Side-chain swaps in a nanobody against an SSI family inhibitor

The target is an SSI family serine proteinase inhibitor from Allokutzneria: MLRNRLPGLVLTVGAVVFSLTPTPAVAETATGAPSVLALSVADEREGTPARRVTLTCDPTGGNHPFAGPACLQLAKVEGNFTRLNVGLDPHCTKEYAPRTVTAHGFWRGTRITHRATYANGCLAEARTDAVFRF

The starting nanobody, numbered sequentially along its chain: EVQLQASGGGFVQPGGSLRLSCAASGATLSARITGWFRQAPGKEREFVSAIVWDGRVRHYYADSVKGRFTISRDNSKNTVYLQMNSLRAEDTATYYCAWYVESSSGGYEEYWGQGTQVTVSS

Folding the sequences together gives this model.
Amino acid sequence: MLRNRLPGLVLTVGAVVFSLTPTPAVAETATGAPSVLALSVADEREGTPARRVTLTCDPTGGNHPFAGPACLQLAKVEGNFTRLNVGLDPHCTKEYAPRTVTAHGFWRGTRITHRATYANGCLAEARTDAVFRF
Amino acid sequence: EVQLQASGGGFVQPGGSLRLSCAASGATLSARITGWFRQAPGKEREFVSAIVWDGRVRHYYADSVKGRFTISRDNSKNTVYLQMNSLRAEDTATYYCAWYVESSSGGYEEYWGQGTQVTVSS
């Protein structure tokens, strides 16, 4: 949760002075909090167990094999997992082997609950880049 | 099934201390993230602190509480603690614990305690 707005006050001259300056220290950073995410990937039709990692950002960490790139890619979309899109024209087969990804936790203090299913693993990787590559 | 009981809130003067507890029943060692959030009246719930377990234990804090609050976990009691020192009026809120536990269906389940009130006032 972010609380980053303060109303401004108008300063008037002379005998009556109101502070026009909002309190800018309140808005120093967008979050002031780390990002802490539990991620999973499951290949739905194979019956294999889901693969799971933790990912942290600011600072980068967790047991995600590509934590650095994953944090950068999430930062570009401000933690909005539905906006992960590395473009556009993946050279993937049309095989139907659905892969489901999930994310739970916090992005810079904001609660994250995300689930998406892609028609196959190639599409999942093309649409989520490093974030769900594990 | 996991159930969470948060406790330890109360009334305290500025500069005082409180220790919150969040005890889990039915929890397993598959809880990968455990943490604390707070919500003041008229405000959105905000992150306070978390422990992340992925083979090592890591502790995280919101900037507003760093150096004043310490999160810890006692695995033998399935309990997460939040030691709150140097309390300020702006720490007044209902404090909620959350556990993120591996789901048999491949994702995670999110469990929340009912909250415990912390009031810091002179």
């Amino acid at each position: 949760m972010l609380r980053n707005r303060l109303p401004g006050l108008v300063l008037t001259v002379g005998a009556v002075v109101f502070s026009l300056t909002p309190t800018p220290a309140v808005a120093e950073t967008a979050t002031g909090a780390p990002s802490v995410l539990a991620l999973s990937v499951a290949d739905e039709r194979e019956g294999t167990p889901a693969r799971r990692v933790t990912l942290t950002c600011d600072p980068t960490g967790g047991n995600h094999p590509f934590a650095g790139p994953a944090c950068l890619q999430l930062a570009k979309v401000e933690g909005n997992f539905t906006r992960l899109n590395v473009g556009l024209d993946p050279h993937c087969t049309k095989e139907y082997a659905p892969r489901t990804v999930t994310a739970h936790g916090f992005w810079r203090g904001t609660r994250i609950t995300h689930r998406a299913t892609y028609a196959n693993g190639c599409l999942a990787e093309a649409r989520t880049d490093a974030v769900f590559r594990f | 099934e996991v159930q969470l009981q948060a406790s330890g809130g109360g009334f305290v003067q500025p500069g005082g201390s409180l220790r919150l507890s969040c005890a889990a029943s039915g929890a397993t060692l598959s809880a990968r993230i455990t943490g604390w959030f707070r919500q003041a009246p008229g405000k959105e719930r905000e992150f306070v602190s978390a422990i992340v377990w992925d083979g090592r234990v890591r502790h995280y804090y919101a900037d507003s509480v760093k150096g004043r609050f310490t999160i810890s976990r006692d695995n033998s009691k399935n309990t997460v603690y939040l030691q709150m020192n140097s309390l300020r009026a702006e720490d007044t809120a209902t404090y909620y614990c959350a556990w993120y536990v591996e789901s048999s269906s491949g994702g995670y389940e999110e469990y929340w305690g009912q909250g415990t009130q912390v009031t810091v006032s002179s």

All structures and binding outcomes here are a computer model's predictions, not measurements.

Q: Would p.Leu29Asp, in CDR1, strengthen how the binder grips the target?

A: Yes, it is predicted to strengthen binding. Neither leucine nor aspartate makes a steady target contact here, so the contacts do not explain the gain. This design becomes the template, the running best on which further swaps are made.

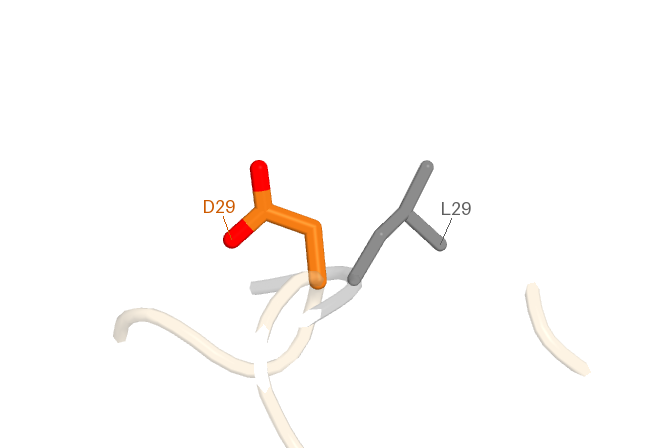
The p.Leu29Asp swap, with the old side chain gray and the new one orange; target residues, blue in close-ups, are too distant to appear. Here and below, any dashes link polar atoms that lie close in one sampled model; the description keeps to bonds found in a majority of the models.

Q: What happens to binding when the binder carries p.Ile33Glu/p.Ala50Gly, in CDR1 and CDR2?

A: Binding probably deteriorates sharply, and the template stays. Ile33 rests against target Val36, Leu37 and Ala38, while binder Ala50 has no steady contact. The variant cannot be placed reliably on the target. A charge on that nonpolar patch is a plausible cause, though the swaps are not separated.

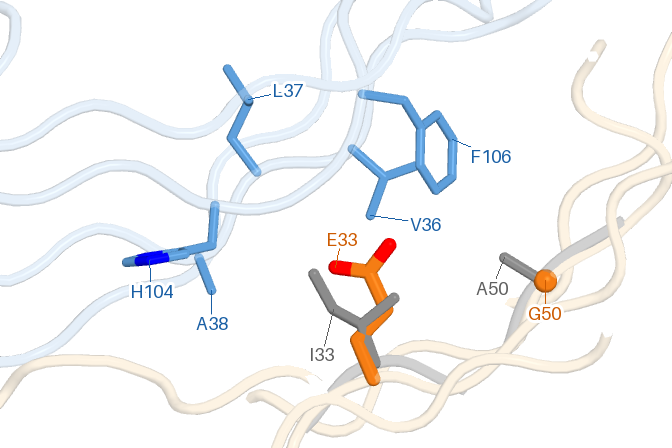
The p.Ile33Glu/p.Ala50Gly variant laid onto the template's pose, near target Val36, Leu37 and Ala38.

Q: Is p.Gly107Leu, in CDR3, better, worse or a tie?

A: Better, by prediction, and it becomes the template. Glycine's backbone hydrogen bond to target Arg52 gives way to leucine packing against target Ser40, Ala42 and Thr102, and binder Tyr108 gains a backbone bond to Ser40. Covering this strand surface may outweigh the hydrogen bonds lost at binder Tyr60 and Asp63.

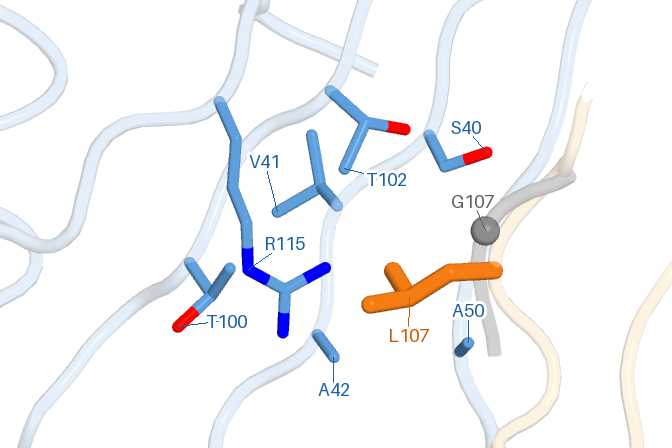
The p.Gly107Leu swap beside target Ser40, Ala42 and Thr102.

Q: In brief, what is the expected effect of p.Tyr100Arg/p.Tyr108Ser, both in CDR3?

A: It is expected to diminish binding greatly and is dropped. Tyr100 lies against target His104 and Gly105, and Tyr108 against target Ala38, Leu39 and Arg52. With both rings gone, no dependable pose emerges. Lost aromatic packing is a likely reason, but this design cannot apportion the blame.

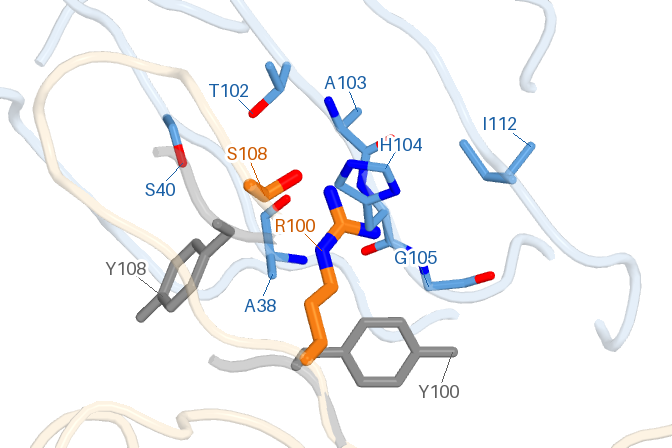
The p.Tyr100Arg/p.Tyr108Ser variant laid onto the template's pose, near target Ala38, His104 and Gly105.

Q: Might p.Arg32Val/p.Trp53Asn, in CDR1 and CDR2, be expected to bind more poorly?

A: No; it should bind better, and both swaps join the template. Val32 touches target Thr54 as arginine does, and binder position 53 has no steady contact either way. Framework Phe47 gains a backbone-to-backbone hydrogen bond with target Gly109, which may help, but neither swap can be credited alone.

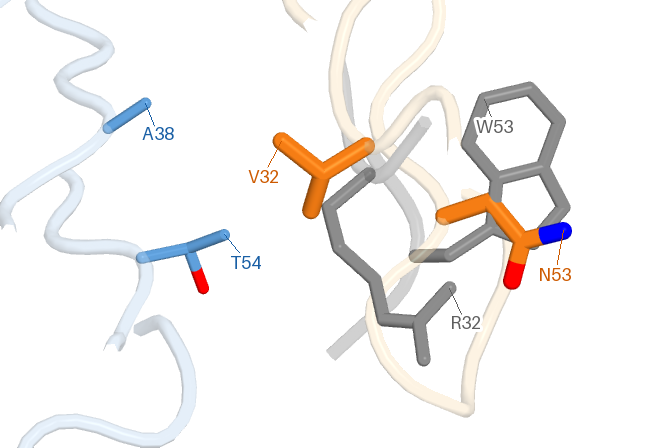
The p.Arg32Val/p.Trp53Asn swaps with target Ala38 and Thr54.

Q: Would p.Ile33Tyr/p.Tyr108Phe hurt how this binder sticks to the target?

A: Yes, it is predicted to hurt badly, so the template stands. The model finds no trustworthy pose. Tyrosine may be too bulky for isoleucine's place on target Val36, Leu37 and Ala38, although binder position 108 loses its hydroxyl at the same time.

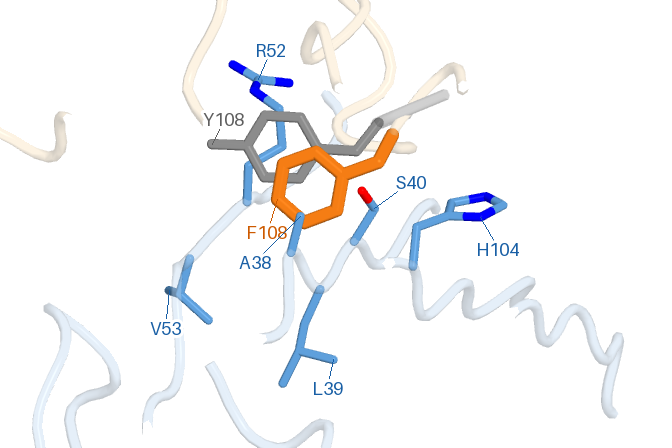
The p.Tyr108Phe swap laid onto the template's pose, near target Ala38, Leu39 and Arg52.

Q: Would p.Tyr108Arg tighten the binder's grip?

A: No, the predicted grip is far weaker, and the swap is discarded. Arginine still reaches target Ala38 and Arg52, but loses tyrosine's contact with target Leu39 and its backbone hydrogen bonds to Ser40 and His104. It also brings a positive charge close to Arg52, which probably repels it.

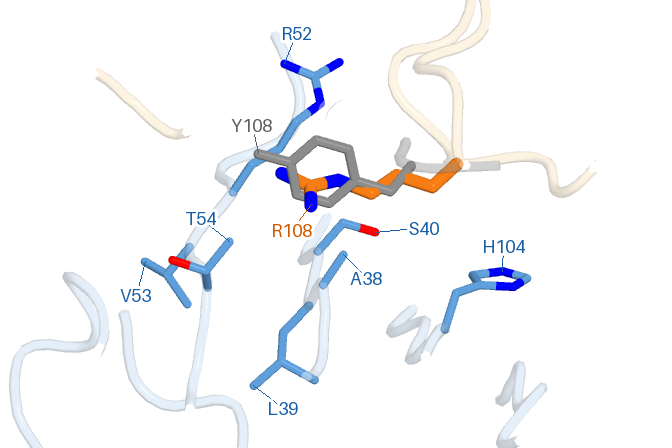
The p.Tyr108Arg swap among target Ala38, Leu39, Arg52 and His104.

Q: What happens to binding with p.Val32Leu in CDR1?

A: Binding probably deteriorates, so valine stays. Despite being longer, leucine loses the contact with target Thr54, and binder Tyr108 loses its backbone bond to target His104. The compact, branched valine may simply fit this spot better than leucine.

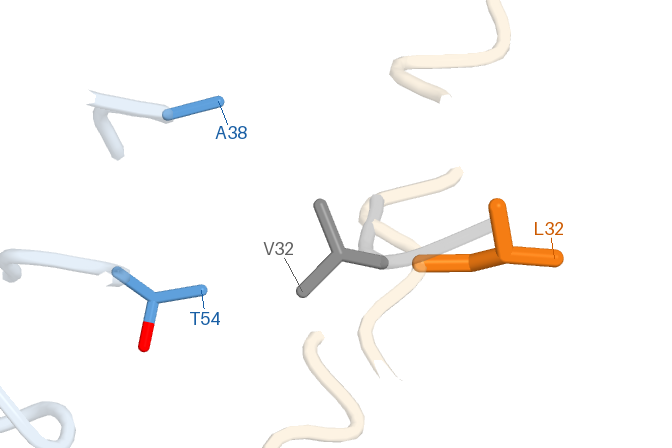
The p.Val32Leu swap near target Ala38 and Thr54.

Q: Which tag fits p.Tyr100Leu/p.Leu107Ser: better, worse or tie?

A: A predicted tie, leaving the template unchanged. Leu100 keeps contact with target His104 but not Gly105. Ser107 gives up leucine's packing on target Ser40, hydrogen bonds to target Thr102, and bonds through its backbone to target Arg52. These gains and losses may cancel.

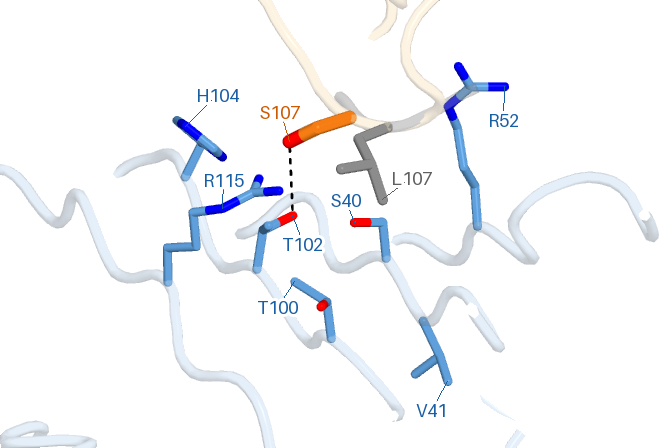
The p.Leu107Ser swap with target Ser40, Arg52 and Thr102.

Q: Briefly, what effect is expected from p.Gly106Leu in CDR3?

A: It is expected to diminish binding, and glycine is kept. Leucine reaches target Ala42 and Ala50, but the backbone hydrogen bond to target Arg52 disappears, as does binder Phe47's hold on target Gly109. Glycine may permit a loop shape that is worth more than the added packing.

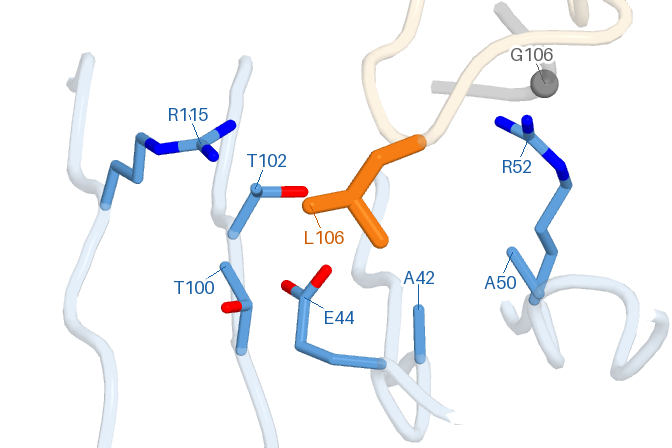
The p.Gly106Leu swap, with the old binder laid onto the new pose, near target Ala42, Ala50 and Arg52.

Q: Might p.Tyr100Leu on its own bind the target more poorly?

A: Yes, much poorer binding is expected, and the template stays. Leucine again touches target His104 without Gly105, while binder Phe47 and Ala50 come away from target Phe106. A flat ring seems to suit this surface. The earlier tie now suggests that Ser107 compensates when paired with Leu100.

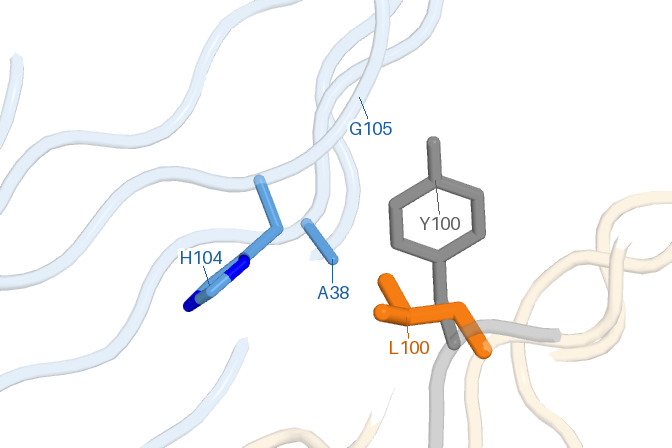
The p.Tyr100Leu swap beside target Ala38, His104 and Gly105.

Q: Would p.Tyr100Lys hurt the binder's hold on the target?

A: Yes, it is predicted to hurt severely and is not kept. Lysine also retains target His104 and loses Gly105, and binder Phe47's bond to target Gly109 breaks. A flexible, charged chain appears no better than leucine at replacing the ring.

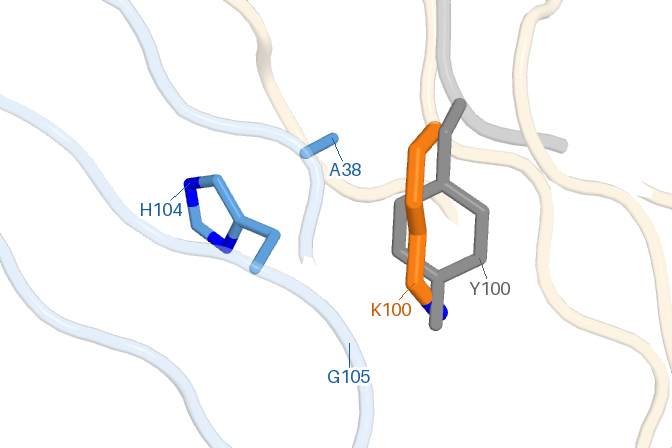
The p.Tyr100Lys swap beside target Ala38, His104 and Gly105.

Q: Would p.Ile33Leu strengthen the grip?

A: No, predicted binding stays roughly where it is, and the template keeps isoleucine. Leucine holds target Val36 but leaves Leu37 and Ala38, while binder Val52 picks up target Thr54. The patch seems to tolerate another nonpolar side chain of the same size.

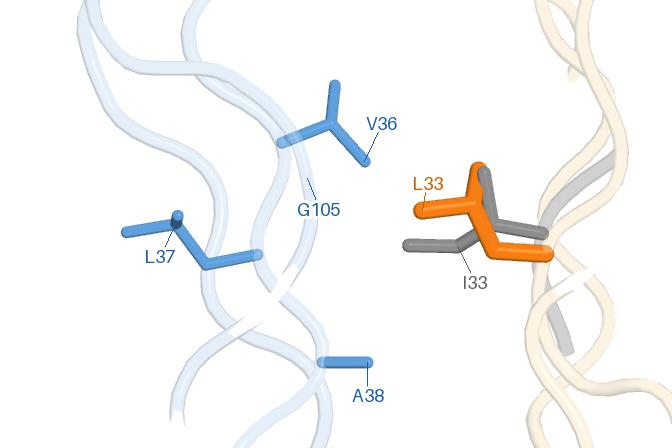
The p.Ile33Leu swap near target Val36, Leu37 and Ala38.

Q: What happens to binding when the binder carries p.Tyr100His?

A: Binding probably deteriorates, so tyrosine remains. Histidine keeps target His104 and trades Gly105 for Ala38, while binder Tyr108 loses its backbone bond to His104. The setback is smaller than with leucine or lysine alone, suggesting that a smaller ring partly fills tyrosine's role.

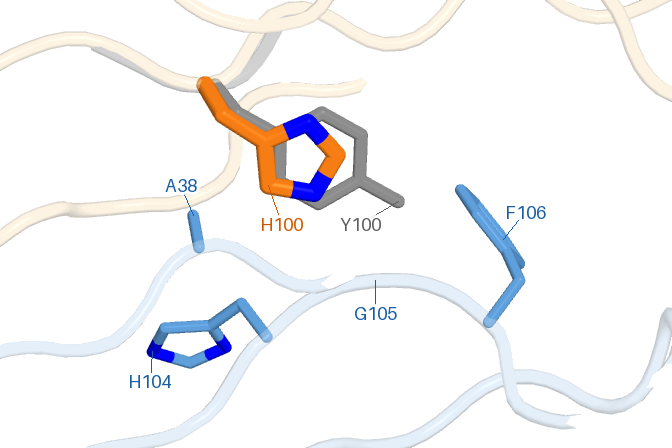
The p.Tyr100His swap with target Ala38, His104, Gly105 and Phe106.

Q: Is p.Arg58His/p.Tyr108Asp, in CDR2 and CDR3, better, worse or a tie?

A: Far worse in the model, and neither swap is kept. Arg58 only grazes the target, and His58 has no steady contact. Asp108 forms a salt bridge with target Arg52 but loses target Ala38, Leu39 and Ser40. Charge pairing apparently cannot replace the ring's packing, though His58 may share the blame.

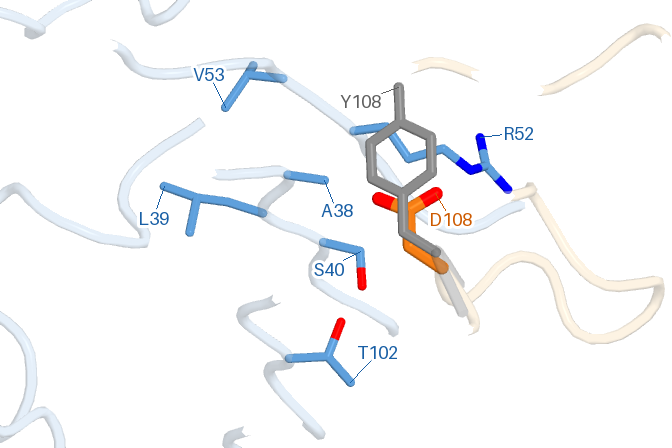
The p.Tyr108Asp swap among target Ala38, Leu39, Ser40 and Arg52.

Q: In short, how is p.Leu107Trp expected to affect binding?

A: It is expected to diminish binding, so leucine stays. Tryptophan spreads beyond target Ser40 onto Val41, Ala42, Ala50, Thr100 and Thr102, yet binder Tyr108 and Glu110 both lose contacts with target His104. The large ring may gain its own footing by displacing the rest of CDR3.

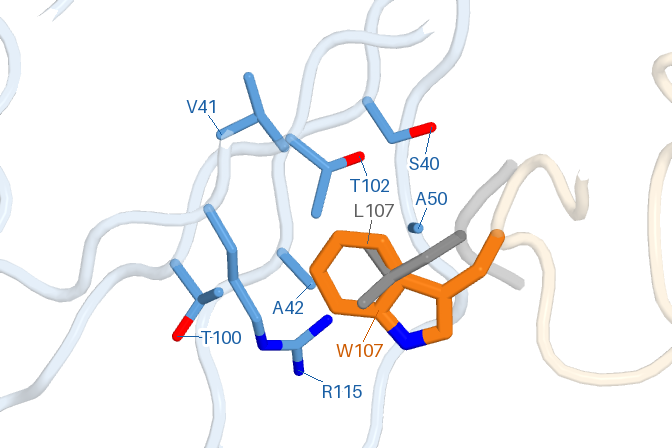
The p.Leu107Trp swap over target Ser40, Val41, Ala42 and Thr102.

Q: Might p.Asp54Thr/p.Tyr108Phe, in CDR2 and CDR3, bind more poorly?

A: Yes, poorer binding is expected, and the template stands. The new threonine still touches target Thr54 but lacks aspartate's hydrogen bond to it, whereas Phe108 keeps tyrosine's contacts. That points tentatively to the lost bond, without clearing phenylalanine. The steeper fall with p.Ile33Tyr/p.Tyr108Phe also casts suspicion on Tyr33.

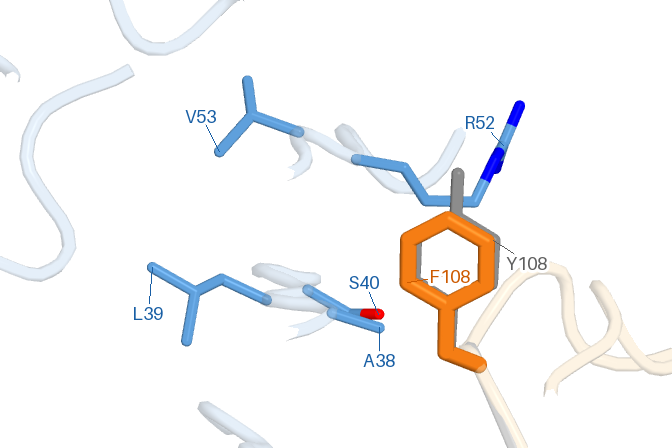
The p.Tyr108Phe swap with target Ala38, Leu39, Ser40 and Arg52.

The best design overall carries p.Leu29Asp/p.Arg32Val/p.Trp53Asn/p.Gly107Leu and is predicted to bind far better than the start, with a confidently modelled interface: EVQLQASGGGFVQPGGSLRLSCAASGATDSAVITGWFRQAPGKEREFVSAIVNDGRVRHYYADSVKGRFTISRDNSKNTVYLQMNSLRAEDTATYYCAWYVESSSGLYEEYWGQGTQVTVSS

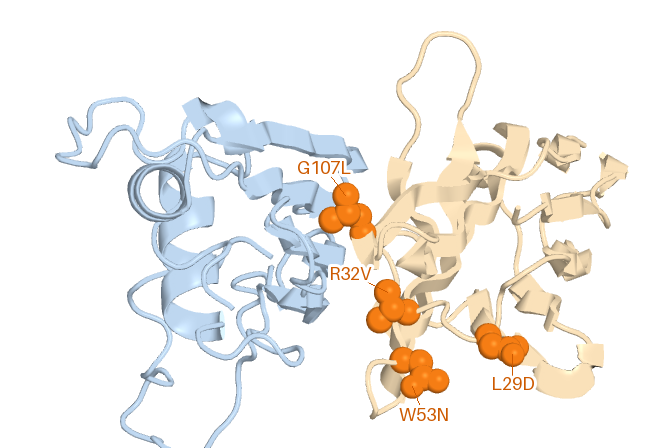
The final complex, with the target pale blue, the binder pale orange and the side chains that differ from the start as orange spheres.

The predictions favor a binder that covers the target's strands with aromatic and medium-sized nonpolar side chains: Tyr100 on target His104 and neighboring Gly105, Tyr108 on target Ala38, Leu39 and Arg52, and isoleucine or leucine at position 33 by target Val36. In CDR3 they favor Gly106, whose backbone bonds to target Arg52, and leucine over glycine or tryptophan at 107, with serine a possible alternative. Binder Val32 and probably Asp54 suit target Thr54. The salt bridges from binder Glu102 and Glu110 to target Arg52 and Arg111, and the packing of framework Phe37 and Phe47 on target Phe106, are modelled but untested by swaps.

The predictions disfavor replacing either tyrosine with a charged or non-aromatic residue, adding bulk at binder position 106 and, less certainly, putting a charge or a large ring at 33. Extra contacts at one position are no assurance of better predicted binding when nearby backbone hydrogen bonds are lost.